The target was Protein GrpE from Candidatus Uhrbacteria, possibly just one domain of it.

Target sequence: MTDANDEVVSDGTVNDEGAGSAVNGGRPTLEEQNAEYLAGWKRALADYENLQKRNSEARDDDRRRVRINMAQELLPVVDNFDQAIKFAPTEVPDNLKSWFAGIQHIARQFEEVLKSLGVEPIKAVGEAFNPNIHESGGSKFDESKPEHEVIEELIKGWKLGEIVLRPSKVIVNEK

Starting nanobody, numbered sequentially along the chain: QVQLVESGGGLVQPGRSLRLSCAASGYDLSSISVAWYRQAPGKQRELVASIYSTGLTFYADSVKGRFTISRDNGKNTVYLQMNSLKPEDTAVYYCNVDADDYWGQGTQVTVSS

Computed backbone of the complex, before any changes:
């Protein structure tokens, strides 16, 4: 039963058996059938478009998740290179200079891989301390710089767009 | 204030052991890199051992197998365990967390019979 089942109600028009369904002895007119099929088609098209949008969003989320996972697995390697270079002798022996330059080049290549994943370093030295992107590892006093400015970076921080993968570990100016 | 304090040095006979400590105030030593250096009279300061933020450790060839660097985050302290000491290990030992100017006074290690 339909629709009214419609329960047909006279609205002041004579001889119509209510809403258009009743006009032909309970059968919808061709115009009523066409309107119903059009509405169904429009609904199906909207459902299809919504599904396609959800699929596209899911693929974008998956790609972003993979980039984040890859970047996070690379961060210890980048940190190890940064720290090896930091502790290298001030004067590299002449017979090792070309080898050491090669190591520095490889370290830069790892940072370029992060960049190719959309991962950028967090700006630290010279910025105002921001606990959303920086983590304090200590403080110094430098009267030539503003209070709460980051004055050293102990460990690089990294972000993908607005997502902070790891905050920078920093030393902050405290007066 | 940022401060690094080395301790544990002394005069010992060859073949004996010492444990050096690097304690920090104003730095949080957990999860950062720390290195031990030494400087003998008339020589340049040289890297002895390092421990990275990742836990990776490195040793100079001259101390490999005899020295062990370790970290105790609960005490905010890094240690250098020096076993089988030789006269060639005689030096002032320093800890350092960065290439900038935070060198302590060091601790003297003298190995002599």
């Amino acid at each position: 039963m339909t629709d009214a089942n419609d329960e047909v109600v006279s609205d002041g028009t004579v001889n119509d058996e209510g809403a258009g369904s009743a006009v032909n002895g309970g059968r919808p007119t061709l115009e009523e059938q066409n309107a119903e099929y059009l509405a169904g088609w429009k609904r199906a098209l909207a459902d299809y478009e919504n599904l396609q949008k959800r699929n596209s969003e899911a693929r974008d989320d998956d790609r972003r998740r993979v980039r984040i996972n890859m970047a996070q697995e690379l961060l210890p390697v980048v940190d190890n290179f940064d720290q090896a270079i930091k502790f290298a002798p001030t004067e590299v022996p002449d017979n090792l200079k070309s080898w050491f330059a090669g190591i520095q080049h490889i370290a830069r290549q790892f940072e370029e891989v992060l960049k190719s994943l959309g991962v950028e370093p967090i700006k630290a030295v010279g910025e105002a301390f921001n606990p959303n992107i920086h983590e304090s590892g200590g403080s110094k006093f430098d009267e030539s710089k503003p209070e709460h400015e980051v004055i050293e970076e102990l460990i690089k921080g990294w972000k993908l767009g607005e997502i902070v993968l790891r905050p920078s570990k920093v030393i902050v100016n405290e007066k | 204030q940022v401060q690094l304090v080395e301790s544990g040095g002394g005069l010992v006979q060859p073949g004996r052991s010492l444990r050096l400590s690097c304690a920090a105030s104003g730095y949080d030593l957990s999860s950062i890199s720390v290195a031990w250096y030494r400087q003998a009279p008339g020589k340049q300061r040289e890297l002895v051992a390092s421990i990275y933020s990742t836990g990776l450790t490195f040793y100079a060839d001259s101390v490999k197998g005899r020295f062990t660097i370790s970290r105790d985050n609960g005490k905010n302290t890094v240690y250098l365990q020096m076993n089988s000491l030789k006269p060639e290990d005689t030096a002032v030992y320093y800890c350092n967390v960065d290439a900038d100017d935070y060198w302590g006074q060091g601790t003297q290690v003298t190995v002599s019979s």

All structures and effects described here were computed from models of the binding interface, and none was measured.

The first mutant changed the nanobody's Ile32 to Thr in CDR1 and Tyr102 to Phe in CDR3. Together they were predicted to weaken binding severely. Ile32 had rested against the target's Leu154, Ile155 and Lys169, and Tyr102 against its Lys140. Smaller, polar threonine may suit that greasy patch poorly, but the mutant could not be placed reliably. The starting sequence remained the working design.

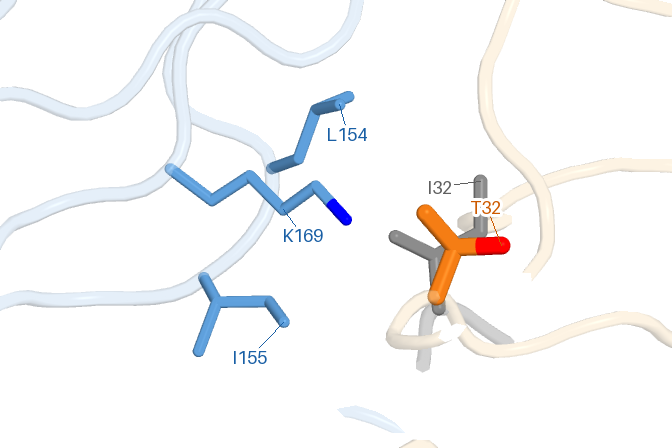
Ile32 to Thr beside the target's Leu154, Ile155 and Lys169, with the old side chain gray, the new one orange and target residues blue. Each close-up shows one of several predicted models, with close polar atoms joined by dashes; the text counts only contacts that most of the models share.

Next came Tyr52 to Phe in CDR2 and Asp98 to Asn in CDR3, a pair expected to help binding. The ring at 52 still lay against the target's Asn80, Gln83, Ala84 and Phe87 without its hydroxyl. Asp98 had sat near the target's Glu152, so a neutral amide plausibly relieved repulsion between negative charges. The nanobody's Ala99 also gained contact with target Phe87. Both replacements entered the working design.

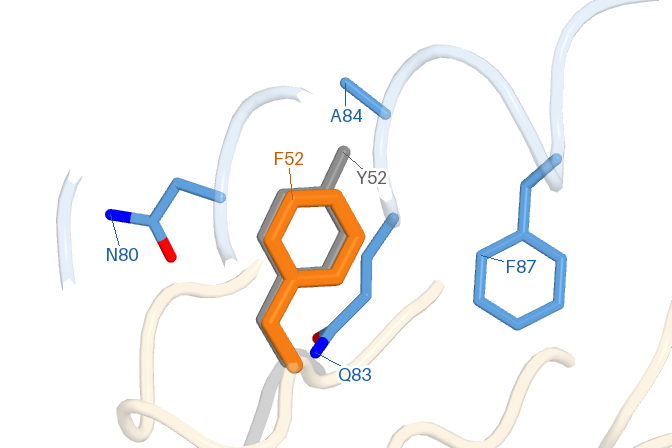
Tyr52 to Phe, with the target's Asn80, Gln83, Ala84 and Phe87.

Changing Ala99 to Gly and Asp100 to Asn, both in CDR3, was predicted to boost binding. Gly99 gave up most of alanine's contact with the target's Lys86 and Phe87, but Asn100 hydrogen-bonded to its Glu152, where aspartate had made no steady contact. The nanobody's Tyr27 also bonded to that glutamate, and its Tyr37 to the backbone of target Phe87. Shedding another negative charge may have let the loop settle closer. Both replacements were kept.

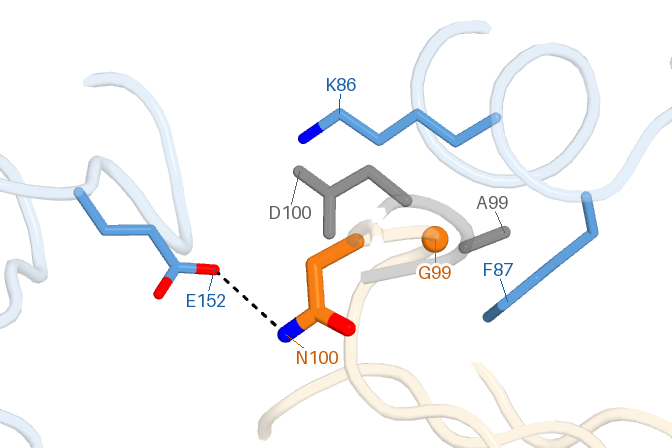
Ala99 to Gly and Asp100 to Asn, with the target's Lys86, Phe87 and Glu152.

A mutant combining Ser31 to Thr, Leu56 to Arg and Tyr102 to Phe was expected to hurt binding badly. Ser31 had only grazed the target's Ile155 and Lys169, while Leu56 had leaned on its Asn80 and Tyr102 on its Lys140. No trustworthy pose emerged to show what changed, and the mutant was dropped.

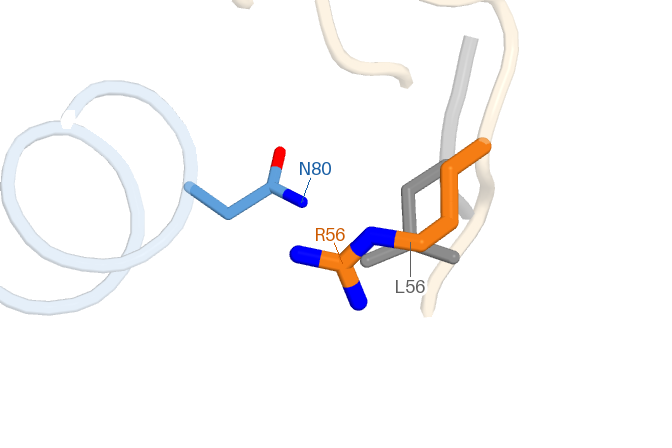
Leu56 to Arg near the target's Asn80, with the mutant laid onto the earlier design's pose.

Ala35 to Arg, together with Phe52 to Tyr, was predicted to diminish binding sharply. Both positions had touched the target's Phe87, and the new binding mode was uncertain. Since tyrosine at 52 had been accommodated at the start, the likelier culprit was a long, charged arginine in space that had held a methyl group. Neither was kept.

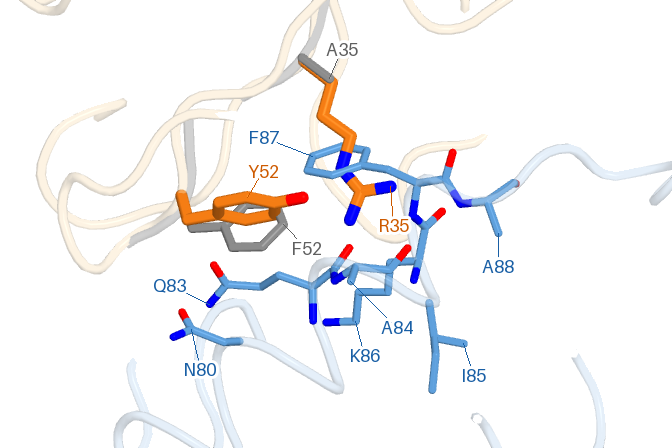
Phe52 to Tyr and Ala35 to Arg, laid onto the earlier design's pose, with the target's Asn80 and Gln83 through Ala88.

With Asn98 to His and Tyr102 to Lys, binding was predicted to weaken greatly. In the working design, Asn98 bonded to the backbone of the target's Glu153 and touched its Leu154. Histidine bonded to the backbone of target Lys86 instead, and the nanobody's Tyr37 lost its hold on target Phe87. Lys102 made no steady contact, perhaps repelled by the target's Lys140. The pair was set aside.

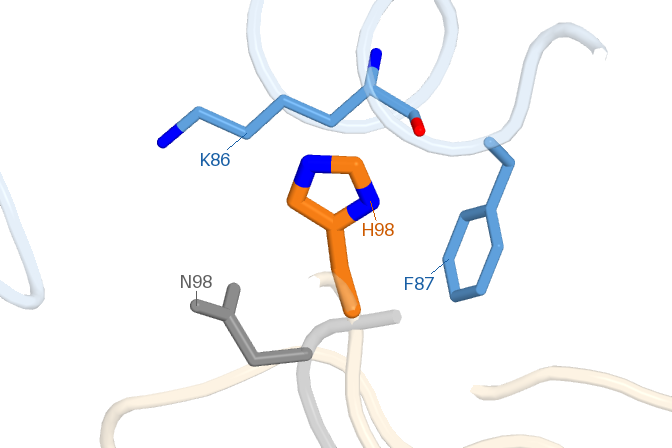
Asn98 to His near the target's Lys86 and Phe87, with the old binder laid onto the new pose.

Ser30 to Ile, Ser33 to Asn and Gly99 to Glu were together expected to hurt binding considerably. Ser30 had made a backbone hydrogen bond to the target's Lys169, and Ser33 had nestled against its Gln83 and Phe87. Asparagine may have crowded that spot, and glutamate returned negative charge to CDR3, but without a dependable pose these remained guesses. None was adopted.

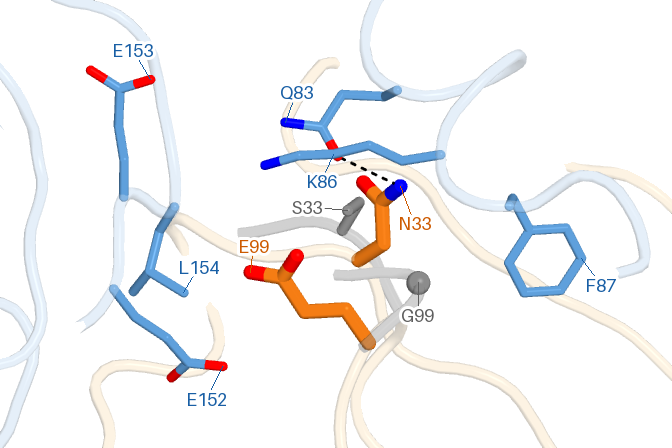
Ser33 to Asn and Gly99 to Glu, with the target's Gln83, Lys86, Phe87, Glu152, Glu153 and Leu154.

Swapping Asp28 to Thr and Ser53 to Thr left predicted binding about the same. Residue 28 bonded to the target's Gly137 backbone to backbone, which threonine could do too. Thr53 retained a hydroxyl and both hydrogen bonds to target Gln83. The nanobody's N-terminus gained contacts while its Gly26, Tyr27 and Asn98 lost hydrogen bonds, and the working design stayed as it was.

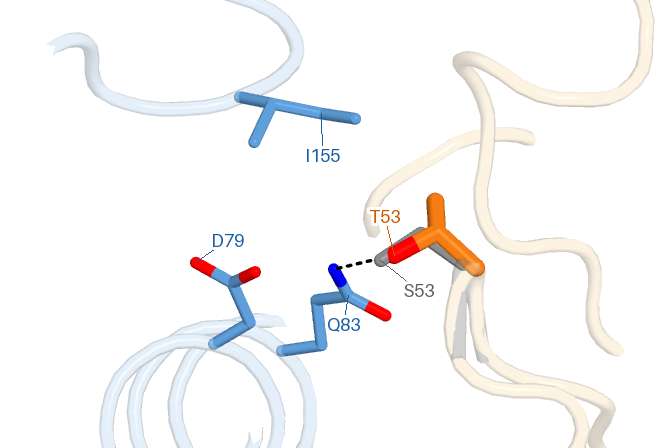
Ser53 to Thr, with the target's Asp79, Gln83 and Ile155.

A steep drop in binding was predicted for Ser53 to Ala with Asn98 to Gly. Ala53 lost both bonds to the target's Gln83, and Gly98 lost the bond to the backbone of its Glu153. The nanobody's Tyr27 and Tyr37 lost hydrogen bonds as well. Removing polar anchors from two loops probably loosened the whole fit, and the mutant was discarded.

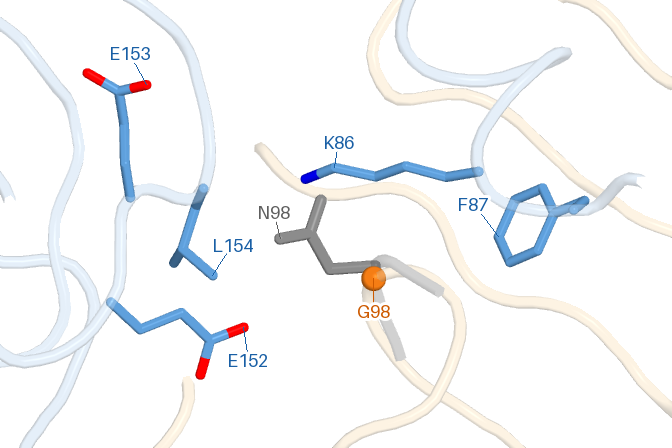
Asn98 to Gly, with the target's Lys86, Phe87, Glu152, Glu153 and Leu154.

Ser33 to Ala, Thr57 to Ile and Tyr102 to Gln were jointly predicted to strengthen binding. Ala33 touched the target's Gln83 and Phe87 as serine had, and a methyl group may suit that aromatic neighbor better. Position 57 made no steady contact before or after, and Gln102 only brushed target Lys140. The contacts offered little explanation, but all three replacements joined the working design.

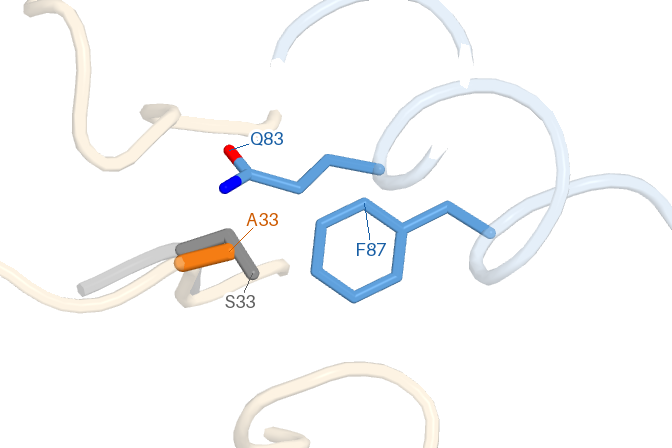
Ser33 to Ala, with the target's Gln83 and Phe87.

Phe52 to Trp and Asn100 to Met were expected to hurt binding. Tryptophan covered the same target residues as phenylalanine, while methionine touched the target's Glu152 without replacing asparagine's hydrogen bond. The nanobody's Tyr27 lost its bond to that glutamate, and its Tyr37 let go of target Phe87. Extra bulk apparently did not repay the lost polar contacts, so neither was retained.

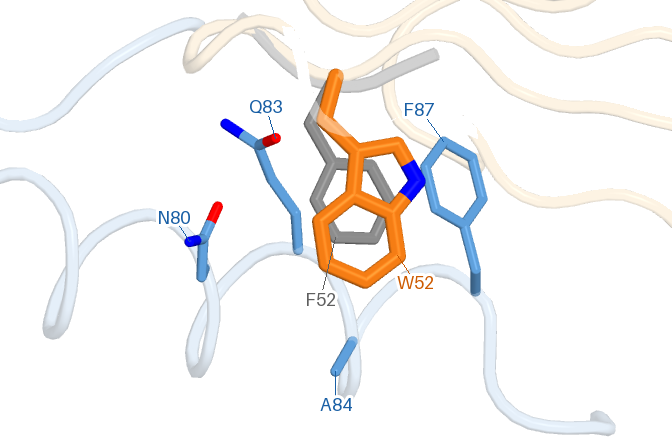
Phe52 to Trp, with the target's Asn80, Gln83, Ala84 and Phe87.

Predicted binding hardly moved with Ser31 to Asp, Ile57 to Leu and Gln102 to Tyr. Ser31 had by then bonded to the target's Lys169. Aspartate formed no salt bridge in its place, but the nanobody's Ser30 and Ile32 picked up contacts with that lysine, possibly compensating. Leu57 and Tyr102 made no steady contact, and the working design was unchanged.

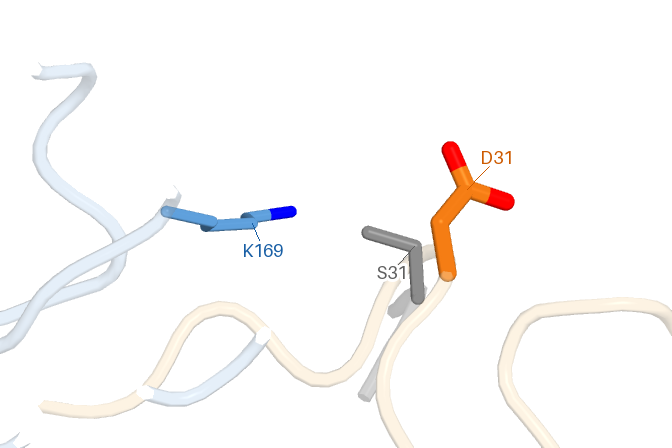
Ser31 to Asp, with the target's Lys169.

Ser53 to Ile, paired with Leu56 to Phe, was predicted to diminish binding. Isoleucine lay against the target's Asp79, Gln83 and Ile155 and kept the backbone bond to Gln83, but had no hydroxyl for the side-chain bond. Phe56 made less contact with target Asn80 than leucine had, and the nanobody's Asp28 lost its backbone bond to target Gly137. The pair was not carried forward.

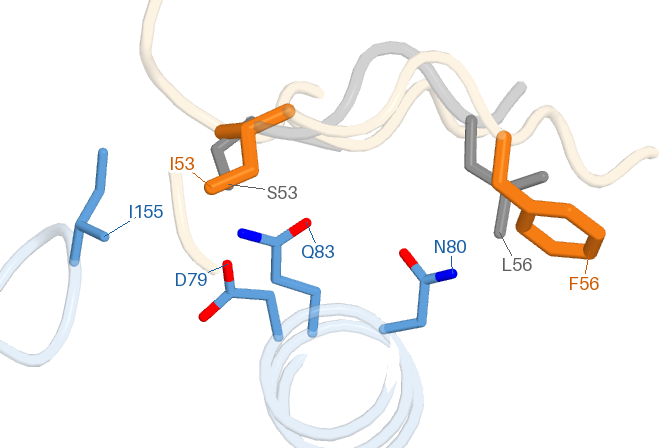
Ser53 to Ile and Leu56 to Phe, with the target's Asp79, Asn80, Gln83 and Ile155.

Binding was also predicted to weaken with Ser50 to Leu and Ser53 to Thr. Thr53 again preserved the bonds to the target's Gln83. Leu50 touched target Phe87 as serine had, but the nanobody's Phe52 lost contact with that residue and its Tyr37 lost the bond to its backbone. Because Thr53 had appeared in a neutral mutant, crowding by leucine seemed the more probable cause. Both were left out.

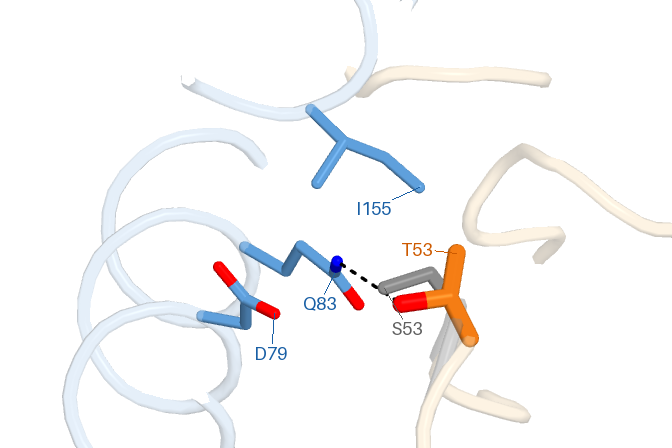
Ser53 to Thr, with the target's Asp79, Gln83 and Ile155.

Ile32 to Tyr and Asn96 to His were expected to hurt binding greatly. Tyr32 still touched the target's Leu154, and position 96 still only skimmed its Phe87. However, the nanobody's Tyr27 lost contact with target Leu154 and its bond to Glu152, while the nanobody's Gly26 lost its backbone bond to target Ser139. The larger side chains may have displaced CDR1, and neither was kept.

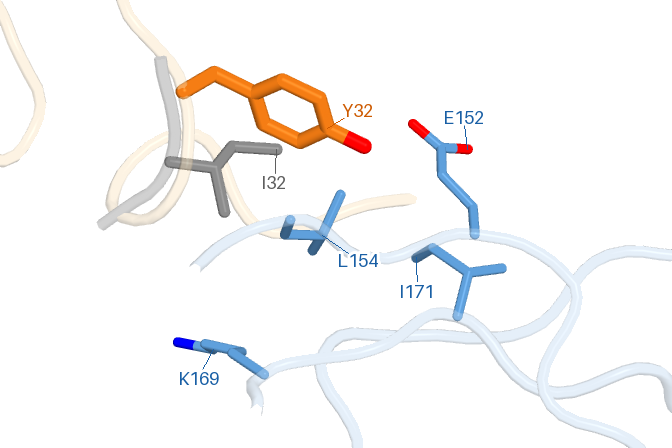
Ile32 to Tyr, with the target's Glu152, Leu154, Lys169 and Ile171.

The best design overall carried Ser33 to Ala, Tyr52 to Phe, Thr57 to Ile, Asp98 to Asn, Ala99 to Gly, Asp100 to Asn and Tyr102 to Gln. It was predicted to bind far more strongly than the start, with a confidently modelled interface.

Final sequence: QVQLVESGGGLVQPGRSLRLSCAASGYDLSSIAVAWYRQAPGKQRELVASIFSTGLIFYADSVKGRFTISRDNGKNTVYLQMNSLKPEDTAVYYCNVNGNDQWGQGTQVTVSS

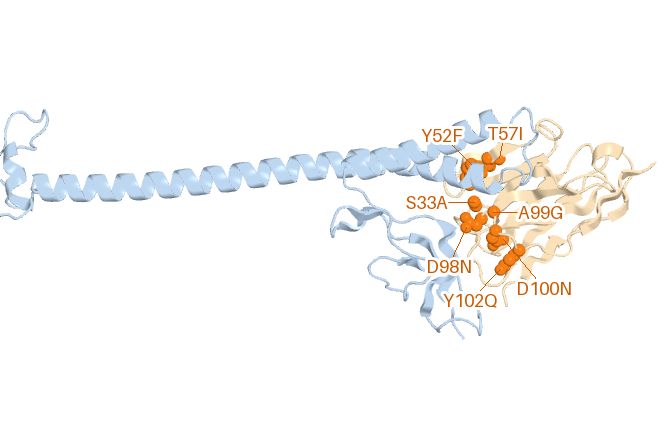
The final complex, with the target pale blue, the binder pale orange and side chains that differ from the start as orange spheres.

Although replacements always came in groups, the predictions favor a consistent pattern. Around the target's Phe87, they favor small binder side chains at 33, 35 and 50, framed by Tyr37 and Phe52. The target's Gln83 is best met by a hydroxyl at binder position 53, and its Asn80 by the binder's Thr54 and Leu56. On the target's strands, the binder's Tyr27 and Ile32 cover Leu154, while neutral amides at 98 and 100 donate hydrogen bonds to the Glu153 backbone and to Glu152. The binder's Gly26 and Asp28 hold the target's Ser139 and Gly137 through backbone bonds. The predictions argue against negative charge at binder positions 98 to 100, extra bulk around the target's Phe87, and giving up the hydrogen-bonding side chains at binder positions 53, 98 and 100.